The target is a carrier domain-containing protein, or possibly one domain of it.

Target sequence: MAELTIQDLIDIFNRSNGDQDPVEPTGDPSDVTFAALGFDSLTTLNAVRRIERKHGVELGENVISEARTPRQLLDRVNAALAAA

Starting nanobody, numbered sequentially along the chain: EVQLVESGGGLVQPGGSLRLSCAASGFTGPPYLGAWFRQAPGKEREGVSGIVLDSDYTYYADSVKGRFTISSDNAKNTVYLQMNSLRPEDTAVYYCARALSPDANIKRAEDYDYWGKGTLVTVSS

Predicted structure:
């Protein structure tokens, strides 16, 4: 099983961003909040739900408030995958 | 009593360069974002560039990529915009802004808490 990467998360968020131009980070986005990268709260929710459906995991109802950066979300997703 | 003061605007010929500065004072804690917005006559205010102050992550509007560079000097609490290869369509009032919250969207003007009064940049022959 291949682990998700920071870039995989950015790609998922960009697919969840509707018709808006994709976010292409100019540096390491791992510790920049999704909001600062330019993703709104709806995009974040849709991306989280897409991850949950695709991988059959639950990230918890507090995931949006607790995993505000790509690194934080990735850690939570990978932990959920390991426990499944 | 937070104040943001822009400087460096003026009249310049096409192809020229200007460097804008935004000196900040009065903050009790460090802001998270710095940014430049601009508004040309008859147009909506638009984002030009932003920076995450503690990580140096930067954002540029497509219209200025490769020509403008945002930077910061955190010791002086100052954000800069180096504008090269200026074009007549860059004519606008340029505003600097700061956002305190890590939940602020770098692109959204409404998420910025403090604004300068603006500095006029005119690019004309």
């Amino acid at each position: 099983m291949a682990e998700l990467t920071i870039q995989d998360l950015i790609d998922i968020f960009n697919r969840s961003n509707g018709d808006q131009d994709p976010v292409e980070p100019t540096g390491d986005p791992s510790d920049v909040t999704f909001a600062a990268l330019g993703f709104d709260s709806l995009t974040t929710l849709n991306a989280v739900r897409r991850i949950e459906r695709k991988h059959g995991v639950e990230l918890g109802e507090n995931v949006i408030s607790e995993a505000r950066t790509p690194r934080q979300l990735l850690d939570r997703v990978n932990a959920a995958l390991a426990a499944a | 009593e937070v104040q943001l003061v822009e400087s460096g605007g003026g009249l310049v010929q096409p192809g020229g360069s200007l460097r804008l500065s935004c000196a900040a004072s009065g903050f009790t804690g460090p802001p998270y974002l710095g940014a430049w917005f601009r508004q040309a006559p008859g147009k909506e205010r638009e984002g030009v560039s932003g920076i995450v102050l503690d990580s140096d992550y930067t954002y540029y509007a497509d219209s200025v990529k490769g020509r403008f560079t945002i930077s910061s000097d955190n010791a002086k609490n100052t954000v800069y915009l180096q504008m090269n290869s200026l074009r007549p369509e860059d004519t606008a009032v340029y505003y600097c802004a700061r956002a305190l919250s890590p939940d602020a969207n770098i692109k959204r003007a409404e998420d910025y808490d403090y604004w300068g009064k603006g500095t006029l940049v005119t690019v004309s022959s």

All structures and effects here come from computational prediction, and none has been confirmed by experiment.

## Design 1: positions 32 and 105

Relative to the starting nanobody, changing tyrosine 32 to asparagine and asparagine 105 to glutamine greatly weakens the predicted association. In the parent sequence, Tyr32 of CDR1 lies lightly against target Asp31, Val32, Thr33 and Ala36. Asn105 of CDR3 rests on target Gly38 and hydrogen bonds to its backbone.

The variant cannot be placed reliably on the target. Losing the ring or lengthening the amide could each be responsible, and the pair does not separate them.

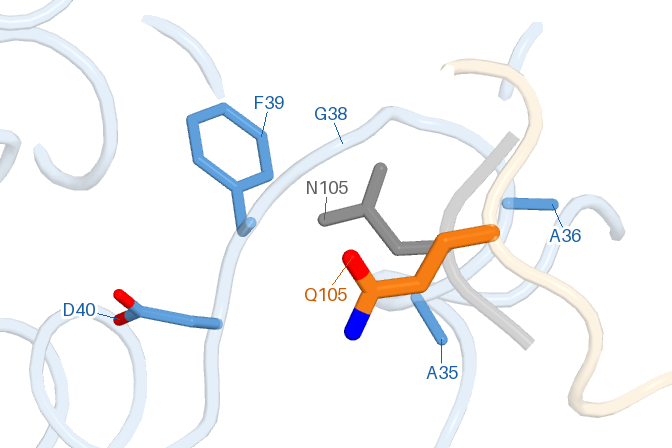
Asparagine 105 to glutamine near target Ala35, Gly38 and Asp40, with the old side chain in gray, the new one in orange and target residues in blue. Only one of the repeated predictions is pictured each time, with dashes for its possible hydrogen bonds; a bond that most other predictions lack is treated as absent in the text.

## Design 2: position 57

Swapped into the parent sequence, tyrosine 57 to serine leaves predicted binding about the same. The CDR2 tyrosine packs against target Pro25, Val32 and Leu37, whereas the small serine only grazes Thr26, Val32 and Leu37.

Other contacts rearrange. Binder Asp56 and Ile106 gain backbone hydrogen bonds to target Thr26 and Ala35, respectively, while binder Ala104 and Asn105 lose theirs to target Ala36 and Gly38. The new arrangement may compensate for the missing ring. With no net gain, Tyr57 stays.

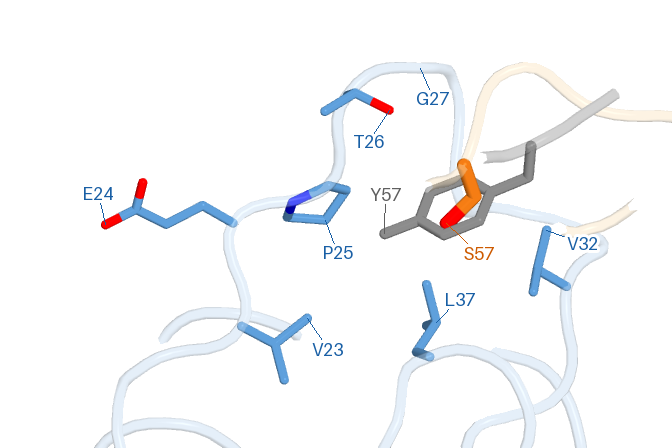
Tyrosine 57 to serine beside target Pro25, Thr26, Val32 and Leu37.

## Design 3: positions 32 and 105

Tyrosine 32 to histidine with asparagine 105 to tyrosine produces looser predicted binding than the parent sequence. Histidine offers a smaller, more polar ring near target Thr33, and tyrosine puts bulk where Asn105 bonds to the backbone of target Gly38. No dependable binding geometry emerges, so contacts cannot show which substitution matters. Neither is kept.

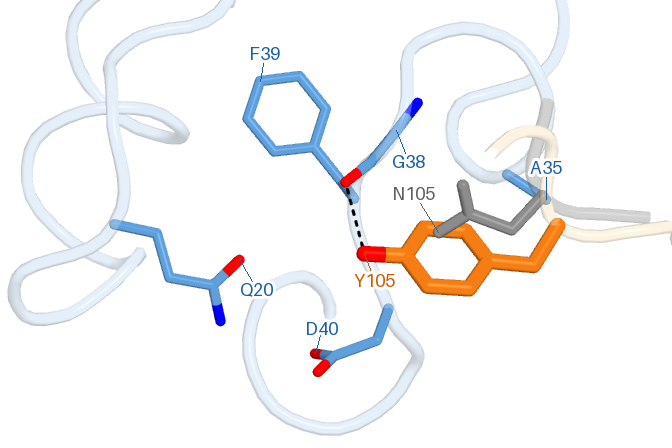
Asparagine 105 to tyrosine near target Gln20, Gly38, Phe39 and Asp40.

## Design 4: positions 57 and 105

Given tyrosine 57 to phenylalanine and asparagine 105 to aspartate, predicted binding drops sharply. Both substitutions roughly preserve shape. Phenylalanine keeps the ring that covers target Pro25, Val32 and Leu37 but lacks the hydroxyl. Aspartate replaces the amide next to target Gly38 with a charged group that cannot normally donate a hydrogen bond.

Added negative charge may suit this acidic target poorly, but the variant's placement is too uncertain to test that idea. The starting sequence remains the parent.

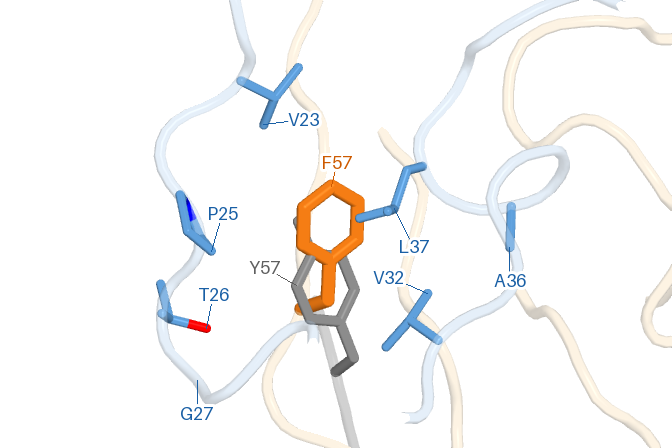
Tyrosine 57 to phenylalanine among target Pro25, Gly27, Val32 and Leu37.

## Design 5: position 106

The isoleucine 106 to leucine variant is predicted to be an improved binder. In CDR3, Ile106 packs against target Ala36, while Leu106 makes a hydrogen bond with that residue, backbone to backbone. Leucine branches farther from the main chain, which may let the loop settle into a better bonding position.

Binder Tyr32 gains packing on target Thr33, and binder Tyr57 on target Gly27. A potentially repulsive approach between binder Asp62 and target Asp21 also disappears. These benefits seem to outweigh the loss of hydrogen bonds from binder Thr58 to target Thr26 and from binder Asn105 to target Gly38. This design becomes the parent sequence.

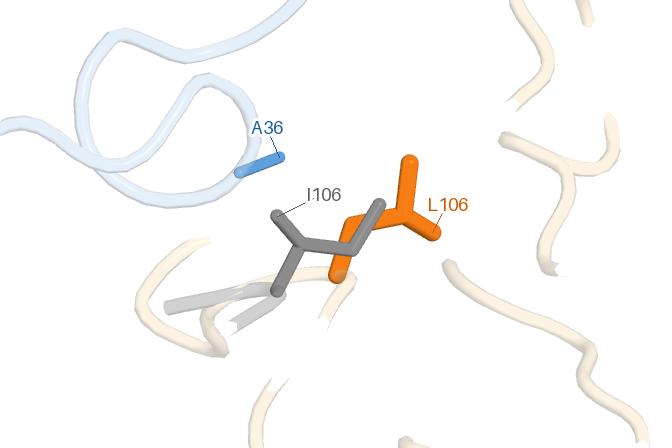
Isoleucine 106 to leucine beside target Ala36.

## Design 6: positions 104 and 105

With alanine 104 to tryptophan and asparagine 105 to glutamate, binding is expected to fall far below that of the parent sequence. Binder Ala104 pairs its backbone with that of target Ala36, and Asn105 now only brushes target Ala35, Ala36 and Gly38.

The variant finds no convincing position on the target. Tryptophan may be too large for such a close backbone approach, and glutamate adds negative charge, but their effects cannot be separated. Both are dropped.

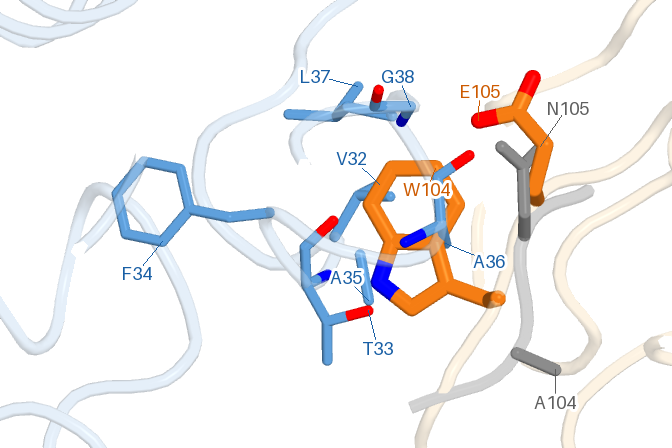
Alanine 104 to tryptophan and asparagine 105 to glutamate, laid onto the parent's pose beside target Val32 through Gly38.

## Design 7: position 55

Relative to the parent sequence, serine 55 to glycine weakens the modelled association. Ser55 in CDR2 makes only glancing contact with target Val32, and glycine has no consistent contact at all. So small a difference explains little, although glycine may also loosen the loop that presents binder Tyr57. Serine is retained.

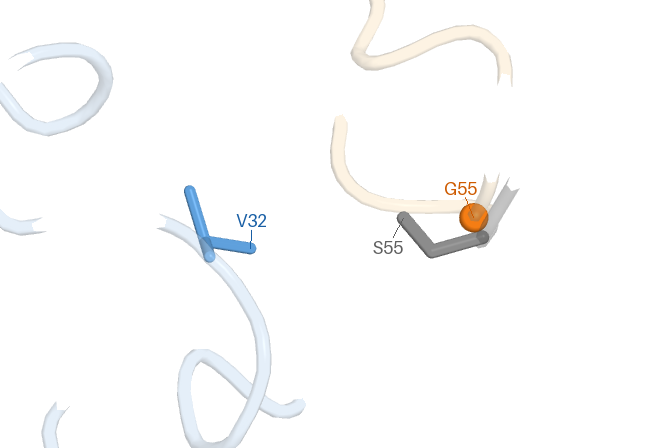
Serine 55 to glycine near target Val32.

## Design 8: position 32

Introduced into the parent sequence, tyrosine 32 to glycine severely impairs predicted binding. In this parent, binder Tyr32 packs on target Thr33 and hydrogen bonds to its backbone. Glycine does neither and makes no lasting contact.

This single substitution shows that the position matters in its own right. The tyrosine probably serves by supplying both a broad packing surface and a polar group, and it stays.

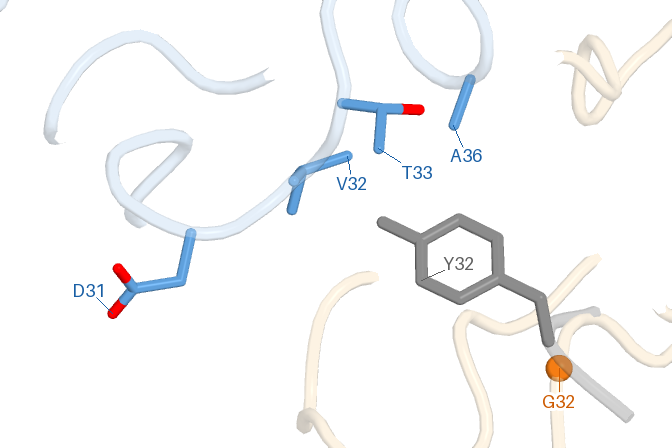
Tyrosine 32 to glycine opposite target Asp31, Val32, Thr33 and Ala36.

## Design 9: position 102

Proline 102 to leucine produces tighter predicted binding than the parent sequence. Pro102 in CDR3 makes a backbone hydrogen bond to target Thr33. Leucine preserves that bond and adds packing against both Thr33 and target Arg68.

The longer side chain plausibly reaches the threonine methyl group and the nonpolar stem of the arginine, whose charged tip pairs with binder Asp103. Leu102 joins Leu106 in the new parent sequence.

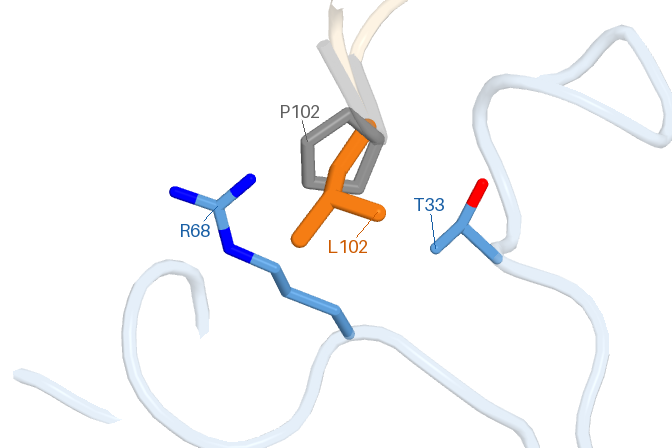
Proline 102 to leucine beside target Thr33 and Arg68.

## Design 10: positions 54 and 58

Given aspartate 54 to threonine and threonine 58 to asparagine, both in CDR2, predicted binding rises. Position 54 has no persistent target contact with either side chain, and position 58 makes the same backbone hydrogen bond to target Thr26 before and after.

The contacts therefore do not explain the gain. Removing a negative charge or adjusting the loop's shape could help, but neither substitution can be credited alone. Both are carried into the parent sequence.

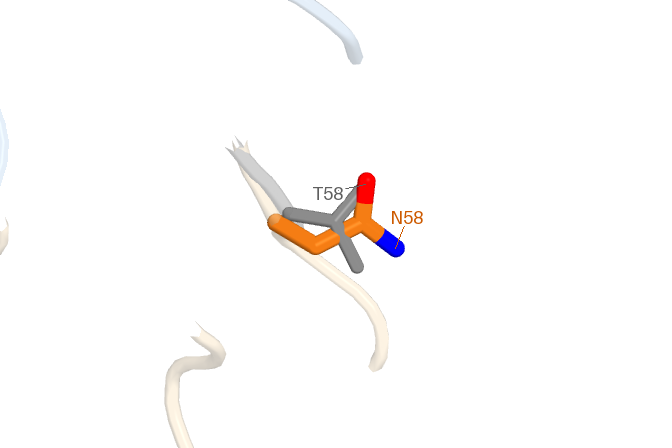
Threonine 58 to asparagine, with no target residue close enough to be drawn.

## Design 11: positions 33 and 106

The variant combining leucine 33 to tyrosine and leucine 106 to isoleucine is modelled as a badly compromised binder. Both parent leucines face target Ala36: Leu33 of CDR1 touches it lightly, while Leu106 packs on it and pairs with its backbone.

The variant has no trustworthy bound structure. Restoring isoleucine reverses an earlier gain, and tyrosine may crowd the same spot, but this design cannot apportion the loss. Both leucines stay.

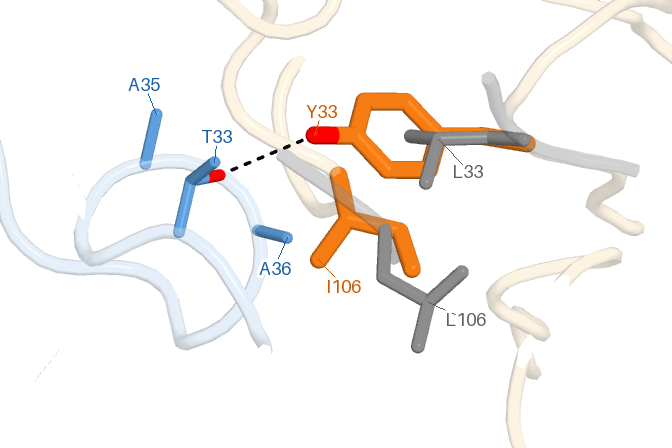
Leucine 106 to isoleucine and leucine 33 to tyrosine near target Thr33, Ala35 and Ala36.

## Design 12: position 57

With tyrosine 57 to leucine, binding is expected to decrease greatly. By now binder Tyr57 spreads across target Pro25, Gly27, Asp28, Pro29, Val32 and Leu37 and hydrogen bonds to the backbone of Thr26. Leucine keeps part of this packing but loses Pro25, Asp28 and the hydrogen bond. Packing on target Ala36 also passes from binder Leu106 to Tyr32.

Serine was tolerated here in the starting nanobody, where the tyrosine did less and other contacts rearranged. The tyrosine's value thus seems to depend on the surrounding interface, and in this parent a smaller hydrophobic side chain does not replace it.

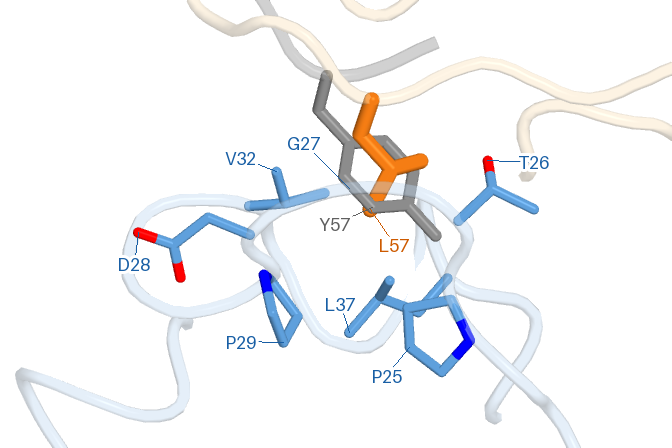
Tyrosine 57 to leucine against target Pro25 through Pro29, Val32 and Leu37.

## Design 13: position 106

Relative to the parent sequence, leucine 106 to glutamine greatly weakens the computed association. Glutamine still packs on target Ala36, but the backbone hydrogen bond is gone, and binder Tyr57 loses its packing on target Asp28.

A polar amide is probably a poor partner for the alanine's methyl group. As with isoleucine, simply touching Ala36 appears insufficient to match leucine, which is retained.

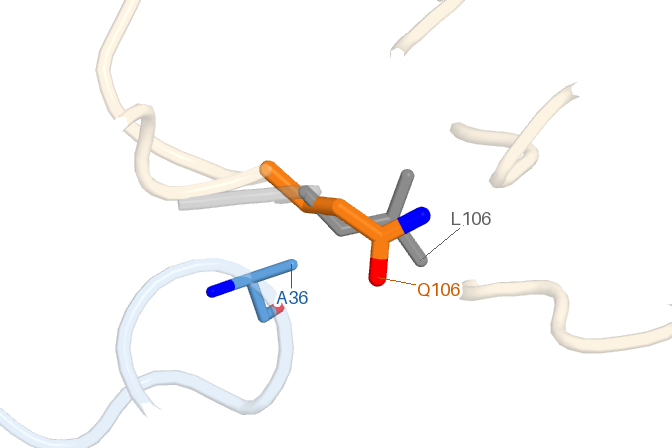
Leucine 106 to glutamine beside target Ala36.

## Design 14: positions 102 and 106

Swapped in together, leucine 102 to phenylalanine and leucine 106 to valine severely impair predicted binding. Phe102 keeps the backbone hydrogen bond to target Thr33 but no longer packs on Thr33 or Arg68. Val106 still packs on target Ala36, though its backbone bond moves to Ala35.

Binder Tyr57 loses its bond to target Thr26 and its packing on Gly27 and Asp28, and binder Asp62 again approaches the like charge of target Asp21. New packing by binder Tyr32 on target Ala36 and by binder Asn105 on target Gly38 does not compensate. The pattern suggests that the whole nanobody shifts, through either substitution or both. The parent is unchanged.

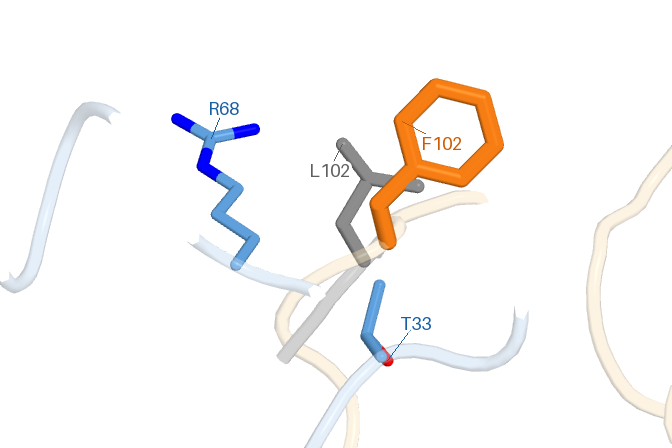
Leucine 102 to phenylalanine near target Thr33 and Arg68.

## Design 15: position 32

Tyrosine 32 to lysine produces far looser predicted binding than the parent sequence. The tyrosine's packing and hydrogen bond at target Thr33 give way to a complex too uncertain to interpret. Lysine has length and can donate hydrogen bonds, but like glycine it lacks the flat ring, which may be what this site needs. Tyr32 stays.

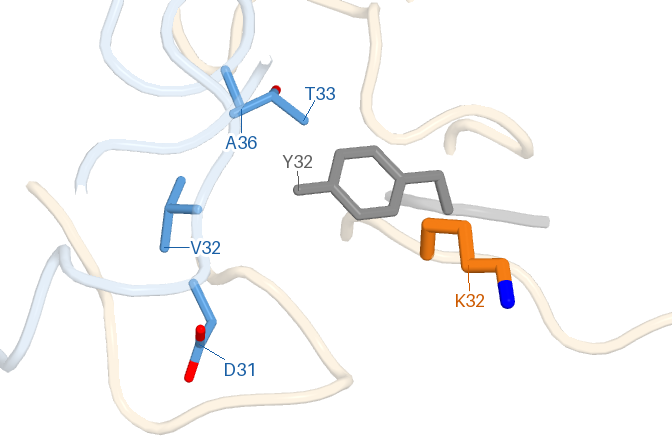
Tyrosine 32 to lysine opposite target Asp31, Val32, Thr33 and Ala36.

## Design 16: position 33

Given leucine 33 to tyrosine alone, predicted binding drops steeply. Where leucine just grazes target Ala36, tyrosine packs on it and hydrogen bonds to target Thr33. However, binder Tyr32 loses both its packing and its bond at Thr33, and binder Tyr57 loses its bond to target Thr26.

The new ring appears to displace more valuable interactions than it creates. It is enough on its own to cause a large loss, so it may also have contributed in design 11. Leu33 is retained.

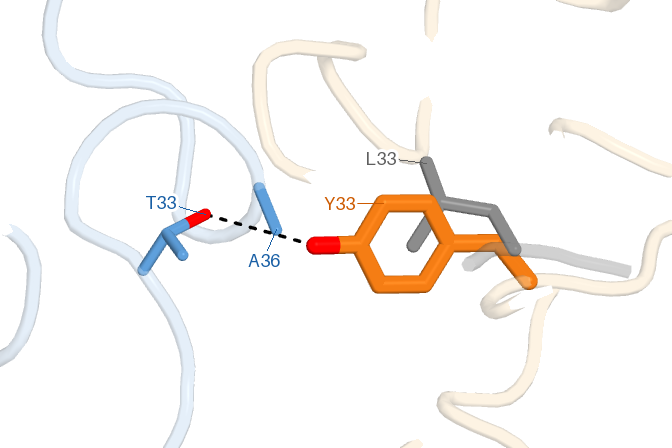
Leucine 33 to tyrosine beside target Thr33 and Ala36.

## The resulting nanobody

Design 10 is the best overall, carrying aspartate 54 to threonine, threonine 58 to asparagine, proline 102 to leucine and isoleucine 106 to leucine. It is predicted to bind far better than the starting nanobody, with moderate confidence in the modelled interface.

Final sequence: EVQLVESGGGLVQPGGSLRLSCAASGFTGPPYLGAWFRQAPGKEREGVSGIVLTSDYNYYADSVKGRFTISSDNAKNTVYLQMNSLRPEDTAVYYCARALSLDANLKRAEDYDYWGKGTLVTVSS

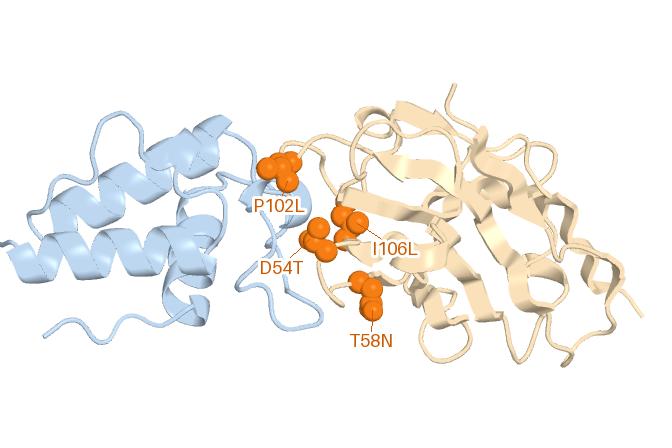
The final complex, with the target in pale blue, the binder in pale orange and side chains that differ from the start as orange spheres.

## What this target wants

The predictions favor a binder that covers the target loop from Pro25 to Thr33 and the helical residues Ala36 and Leu37, combining nonpolar packing with hydrogen bonds to exposed backbone. Tyrosine suits binder position 32, against target Thr33, and position 57, where it lies across the loop and bonds to Thr26. Binder Val52 adds packing on target Val32, and the backbone of binder Asn58 also holds Thr26. Ser55 is preferred to glycine, while Thr54 and Asn58 are supported only as a pair.

In CDR3, the predictions favor leucine at 102 to pack on target Thr33 and Arg68, and leucine at 106 to pack on target Ala36 and pair with its backbone. Binder Ala104 also bonds to Ala36, and Asp103 forms a salt bridge with Arg68, though neither is tested by a substitution of its own.

They disfavor glycine or lysine at binder position 32, tyrosine at 33, leucine at 57, and isoleucine or glutamine at 106. Bulky or acidic replacements at 104 and 105, phenylalanine at 102 and valine at 106 also merit caution, although they appear only in paired substitutions. An added contact is most promising when it leaves both tyrosines and the CDR3 backbone bonds in place.